The target is elongation factor 1-beta from a Candidatus Bathyarchaeota archaeon.

Target sequence: MPAMRRSNYLAMRKMPRLRPTLQMSKVRLHRTIEKIQLTKVLVSIKIFPSDTTTDMNVLKDKVRKTLEGKASIYKYEEEPVAFGLVALIAHVLVPEEVQGRMDEVEDLLKQTDGVSEVQVMVSRRIA

Starting minibinder: MNELVRYFLREHRELKRQGQMSPRRARRYGESSARIMLRIYRRQGMPEEERRRILREFFREFRRI

All structures and outcomes here come from computation and, though plausible, have not been checked by experiment.

What does Q20F do? Gln20, in the loop between the binder's first two helices, lies against target Val122 and hydrogen-bonds to the backbone of Ser123.

Result: Predicted affinity is essentially unchanged, and the starting design remains the parent for the next mutant. Phe20 keeps the Val122 contact without the hydrogen bond, suggesting that this bond matters little.

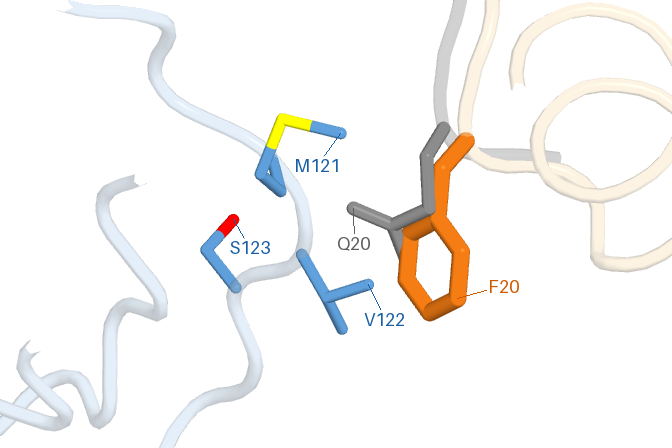
Q20F beside target Met121, Val122 and Ser123, with the old side chain gray, the new one orange and target residues blue. Dashes in these pictures mark polar contacts in a single prediction; the text follows the consensus of the predictions, so the two can differ.

How does I36K fare? Ile36, on the binder's second helix, rests against target Phe48 and Glu117.

Result: Predicted binding is far weaker, and the swap is dropped. The model cannot place this mutant reliably, so its contacts are unknown. Lysine might seem a partner for Glu117, but Phe48 probably needs a hydrophobic neighbor.

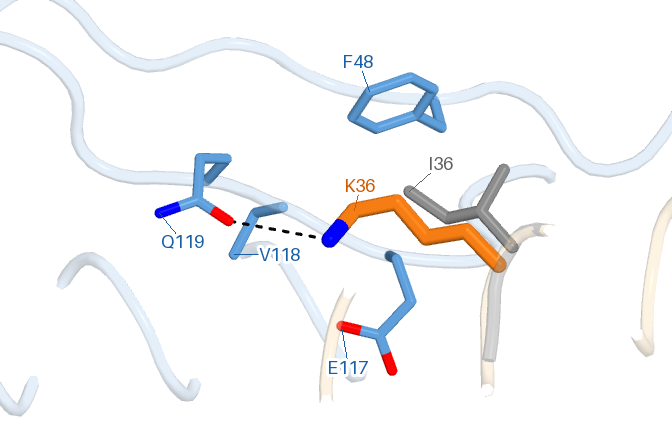
I36K with target Phe48, Glu117, Val118 and Gln119.

What follows from N2D? Asn2, just before the binder's first helix, has no lasting contact with the target.

Result: The mutant outperforms the parent in silico and takes its place. Asp2 only grazes target Phe83, and contacts do little to explain the gain. A negative charge often stabilizes the start of a helix, which may apply here. Elsewhere, binder Arg35 no longer sits near the like-charged target Lys110, and Gln20 loses its hydrogen bond.

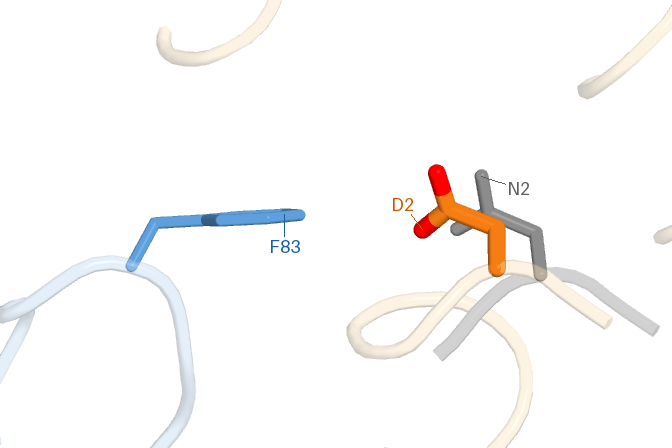
N2D near target Phe83.

What is the effect of R43L? Arg43, late in the binder's second helix, hydrogen-bonds to the backbone of target Ser50 and forms a salt bridge with Asp51.

Result: Predicted affinity rises, and the new parent carries N2D+R43L. Leu43 gives up those polar bonds but still leans on Asp51, while Asp2 moves closer to target Phe83. Exposed salt bridges compete with water, so a less flexible side chain that suits a helix may be worth more here.

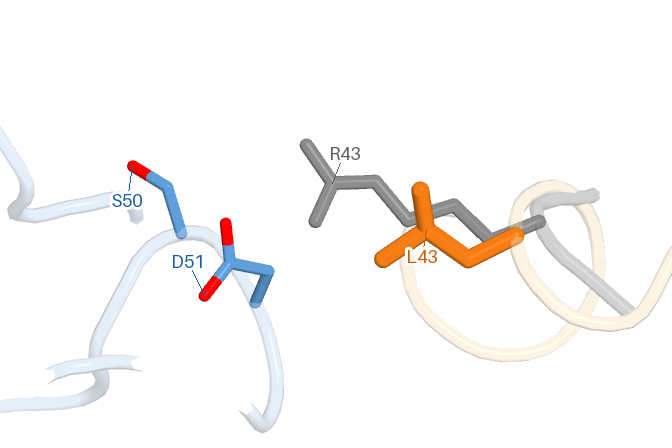
R43L beside target Ser50 and Asp51.

What happens with L15P? Leu15, toward the end of the binder's first helix, touches target Met121.

Result: This mutant is predicted to bind worse and is set aside. Pro15 has no stable contact with the target. Losing a hydrophobic partner for Met121 probably hurts, and proline may also distort this end of the helix.

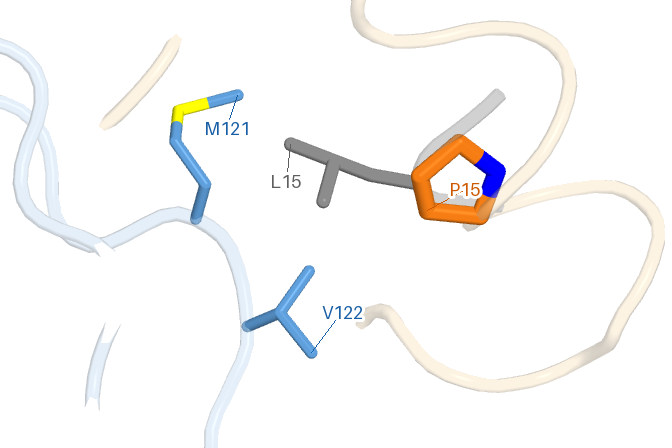
L15P near target Met121 and Val122.

How does L15F+S33A+R39Y compare? Binder Leu15 meets target Met121. On the second helix, Ser33 hydrogen-bonds to target Gln119, and Arg39 lies along Ser50 and Ser116.

Result: The combination underperforms the parent by a wide margin in silico and is discarded. Phe15 retains Met121, while Ala33 cannot hydrogen-bond to Gln119. Tyr39 gains hydrogen bonds to the target backbone from Pro49 to Asp51 but leaves Ser116, and the first helix loses some contact with Phe48 and Phe83. No single swap can be blamed, but new hydrogen bonds evidently do not guarantee a gain.

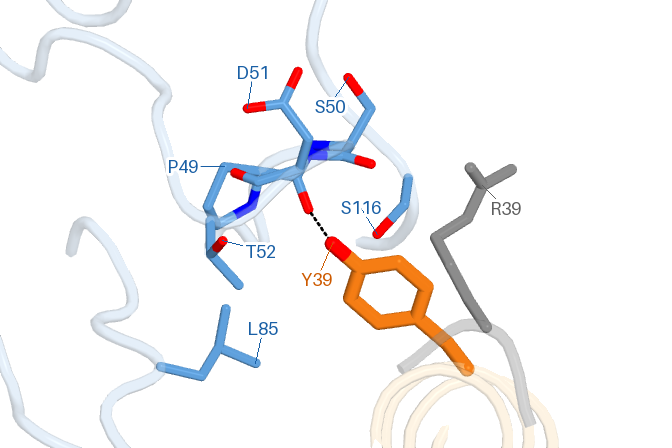
R39Y with target Pro49, Ser50, Asp51, Thr52, Leu85 and Ser116.

What about Q20M? In the current parent, loop residue Gln20 only brushes target Ser123.

Result: Predicted binding holds about steady, so the parent stays. Met20 settles against target Val122, as phenylalanine did. Hydrophobic contact at this loop seems to add little.

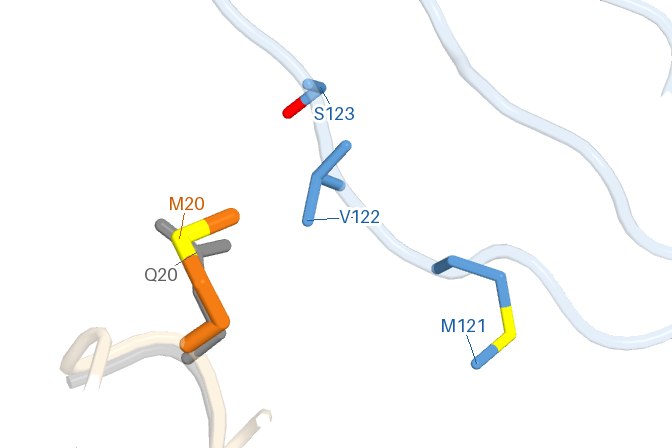
Q20M beside target Met121, Val122 and Ser123.

What does R39V do? The long side chain of binder Arg39 reaches both Ser50 and Ser116 of the target.

Result: The swap is predicted to diminish binding sharply and is not kept. Val39 scarcely reaches Ser50 and misses Ser116, and binder Leu43 loses target Asp51. Tyrosine also missed Ser116, so arginine's flexible reach may be what counts. Valine is also a poor helix former.

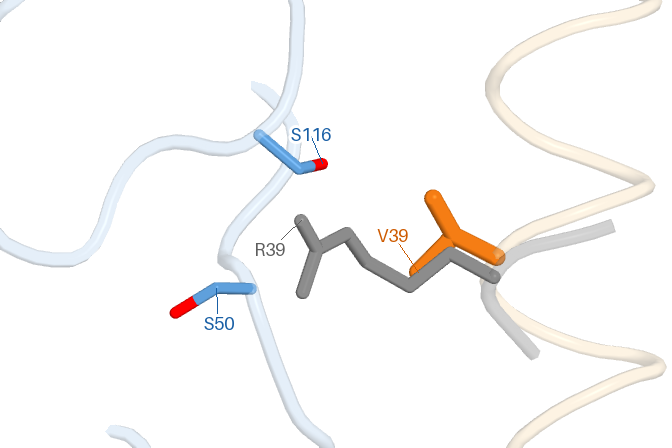
R39V with target Ser50 and Ser116.

How does S32I fare? Ser32, on the binder's second helix, hydrogen-bonds to Glu117 and Gln119 on a target strand.

Result: Predicted affinity falls steeply, and serine stays. Ile32 touches the same residues, but its side chain cannot hydrogen-bond. It probably crowds their polar groups while leaving them without a partner.

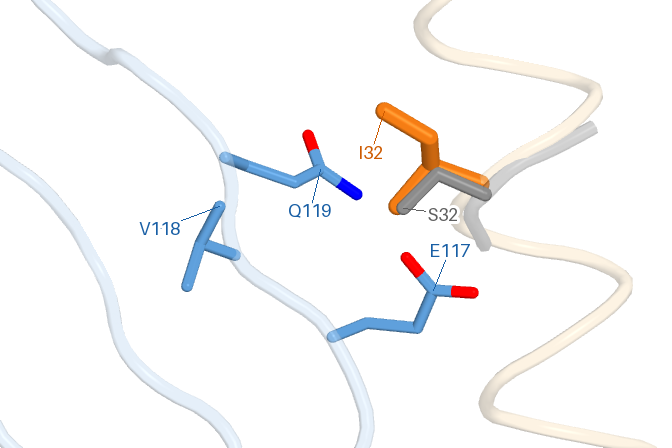
S32I against target Glu117, Val118 and Gln119.

What comes of S33A+I40F+Y41F? All are on the binder's second helix. Ser33 hydrogen-bonds to target Gln119, Ile40 nestles against Phe83 and Leu85, and Tyr41 skims Phe83.

Result: Predicted binding is weaker, and none of the swaps is carried forward. Ala33 again loses the hydrogen bond, Phe40 keeps isoleucine's partners, and Phe41 makes no consistent contact. Binder Leu4 leaves target Phe83, and Tyr7 leaves Phe48. The missing bond or extra bulk at position 40 could be responsible, but neither is tested alone.

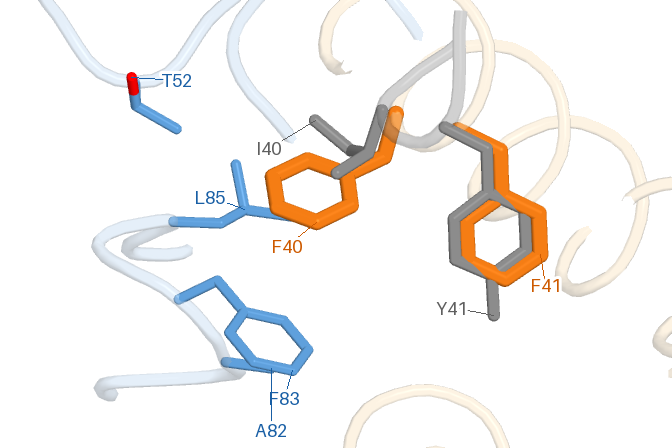
I40F+Y41F with target Thr52, Ala82, Phe83 and Leu85.

What is the effect of E3K? Glu3, at the start of the binder's first helix, rests on target Phe83.

Result: Mutant and parent perform about equally in silico, so the parent is retained. Lys3 makes the same contact, which suggests that the sign of the charge matters little here.

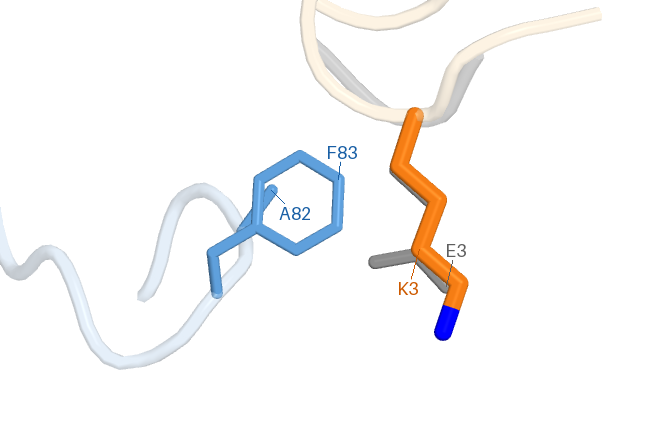
E3K near target Ala82 and Phe83.

How does R35N+R39H+Q44E compare? Along the binder's second helix, Arg35 forms a salt bridge with target Glu117, Arg39 spans Ser50 and Ser116, and Gln44 lightly touches Phe83.

Result: The mutant is predicted to bind much worse and is dropped. Asn35 trades the salt bridge for a hydrogen bond, His39 bonds to the Ser50 backbone but misses Ser116, and Glu44 lies against Phe83. The first helix again loses some contact with Phe48 and Phe83. The outcome fits a need for Arg39, though the other swaps may contribute.

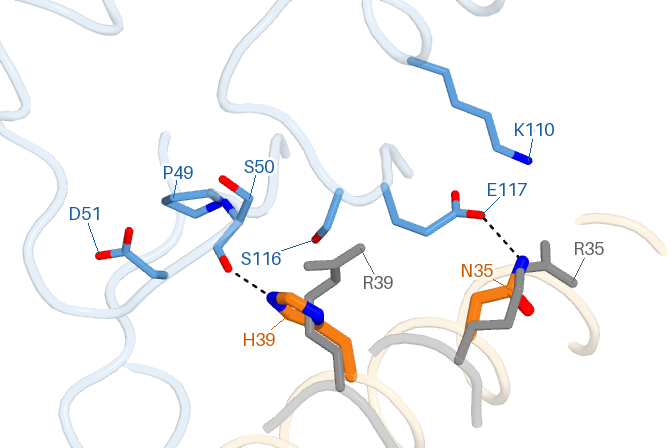
R35N+R39H with target Pro49, Ser50, Asp51, Lys110, Ser116 and Glu117.

What happens with E11L? Glu11, on the binder's first helix, forms a salt bridge with target Lys46 but also sits near the like-charged Glu79.

Result: Predicted affinity falls, and the parent keeps Glu11. Leu11 touches target Lys46 and Met121 but can pair with neither nearby charge. This charged patch probably favors a charged partner.

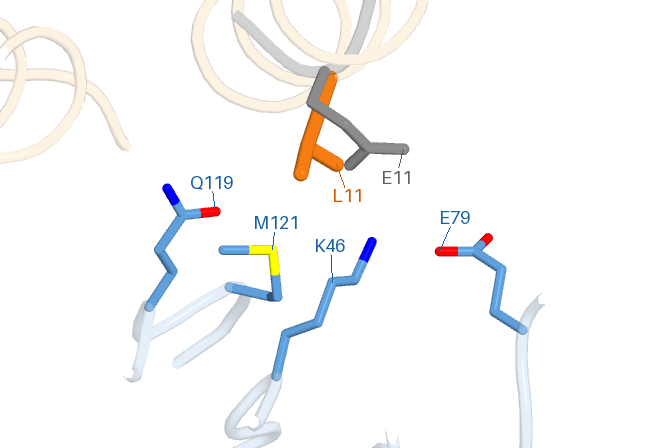
E11L with target Lys46, Glu79, Gln119 and Met121.

What follows from E3P+Q20E+R25K? Binder Glu3 touches target Phe83, and Gln20 grazes Ser123. Arg25, early in the second helix, hydrogen-bonds to the backbone of target Val120 and Met121.

Result: Together the swaps are predicted to boost binding, and this mutant becomes the parent. Pro3 keeps Phe83, Glu20 meets Val122, and Lys25 preserves the backbone bonds. Binder Ser32 also fits closer to target Gln119. Proline is often well suited to a helix's first turn and may stiffen it, but the credit cannot be divided among the swaps.

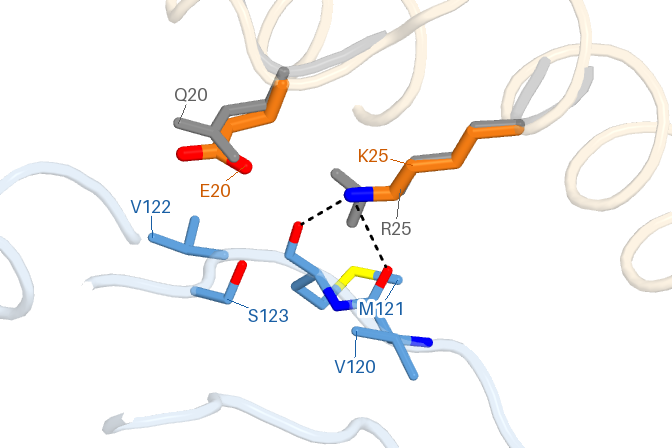
Q20E+R25K with target Val120, Met121, Val122 and Ser123, the old binder overlaid on the new pose.

What about S32N? Binder Ser32 sits snugly against target Gln119 and hydrogen-bonds to both it and Glu117.

Result: The mutant underperforms in silico and is not adopted. Asn32 keeps those bonds and adds another to the backbone of target Val118, but binder Tyr29 loses its contact with Met121. Since isoleucine also lost ground, the site likely needs a small side chain, with polarity alone not enough.

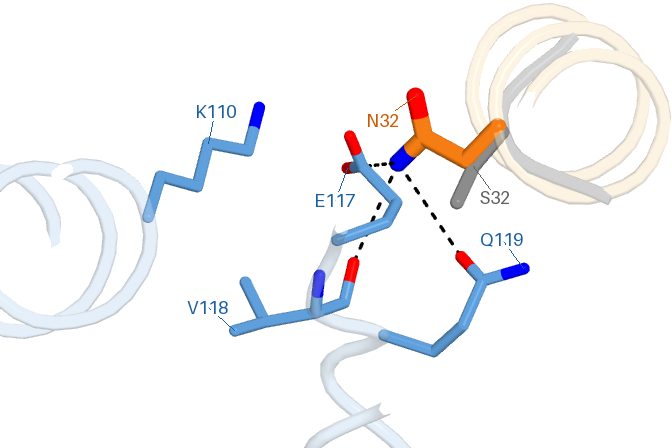
S32N with target Lys110, Glu117, Val118 and Gln119.

What does E11R do? Binder Glu11 lies close to both target Lys46, which attracts it, and Glu79, which repels it.

Result: Predicted affinity hardly moves, and the parent stands. Arg11 reverses the arrangement, forming a salt bridge with Glu79 while sitting near Lys46. Given the loss with leucine, a salt bridge to either residue seems to serve.

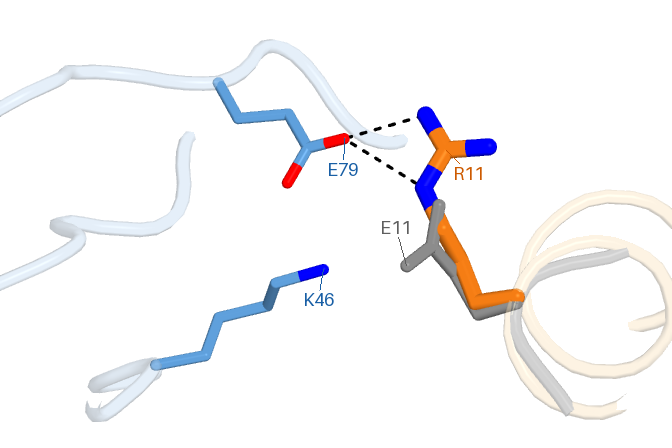
E11R with target Lys46 and Glu79.

The best design overall carries N2D+E3P+Q20E+R25K+R43L and is predicted to bind far better than the starting design, with a confidently modelled interface.

Final sequence: MDPLVRYFLREHRELKRQGEMSPRKARRYGESSARIMLRIYRLQGMPEEERRRILREFFREFRRI

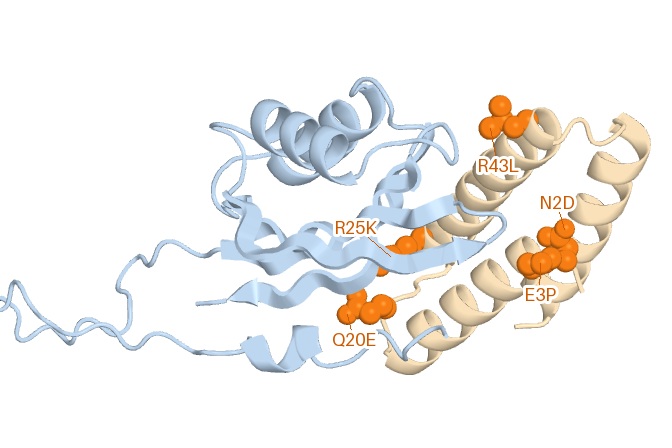
The final complex, with the target pale blue, the binder pale orange and side chains that differ from the start as orange spheres.

The predictions favor a binder whose two helices cover the target's strands and neighboring loops. The clearest preferences lie on the binder's second helix: hydrophobic Ile36 against target Phe48, small polar Ser32 at Glu117 and Gln119, and long Arg39 reaching Ser50 and Ser116. Leucine is favored over arginine at position 43. On the first helix, Leu15 suits target Met121, position 11 takes either charge beside Lys46 and Glu79, and aspartate is preferred to asparagine just ahead of the helix. Positions 3 and 20 are tolerant.

Other modelled contacts are not tested by single swaps. Binder Leu4, Tyr7, Phe8 and Ile40 cover the hydrophobic patch around target Phe48 and Phe83, and Tyr29 and Ser33 meet Gln119. Binder Lys25 bonds to the target backbone, while Arg28 and Arg35 pair with target Glu106 and Glu117.

The predictions argue against lysine at 36, larger side chains at 32, a shorter one at 39, proline at 15 and leucine at 11. They also caution against adding hydrogen bonds at the expense of the surrounding fit.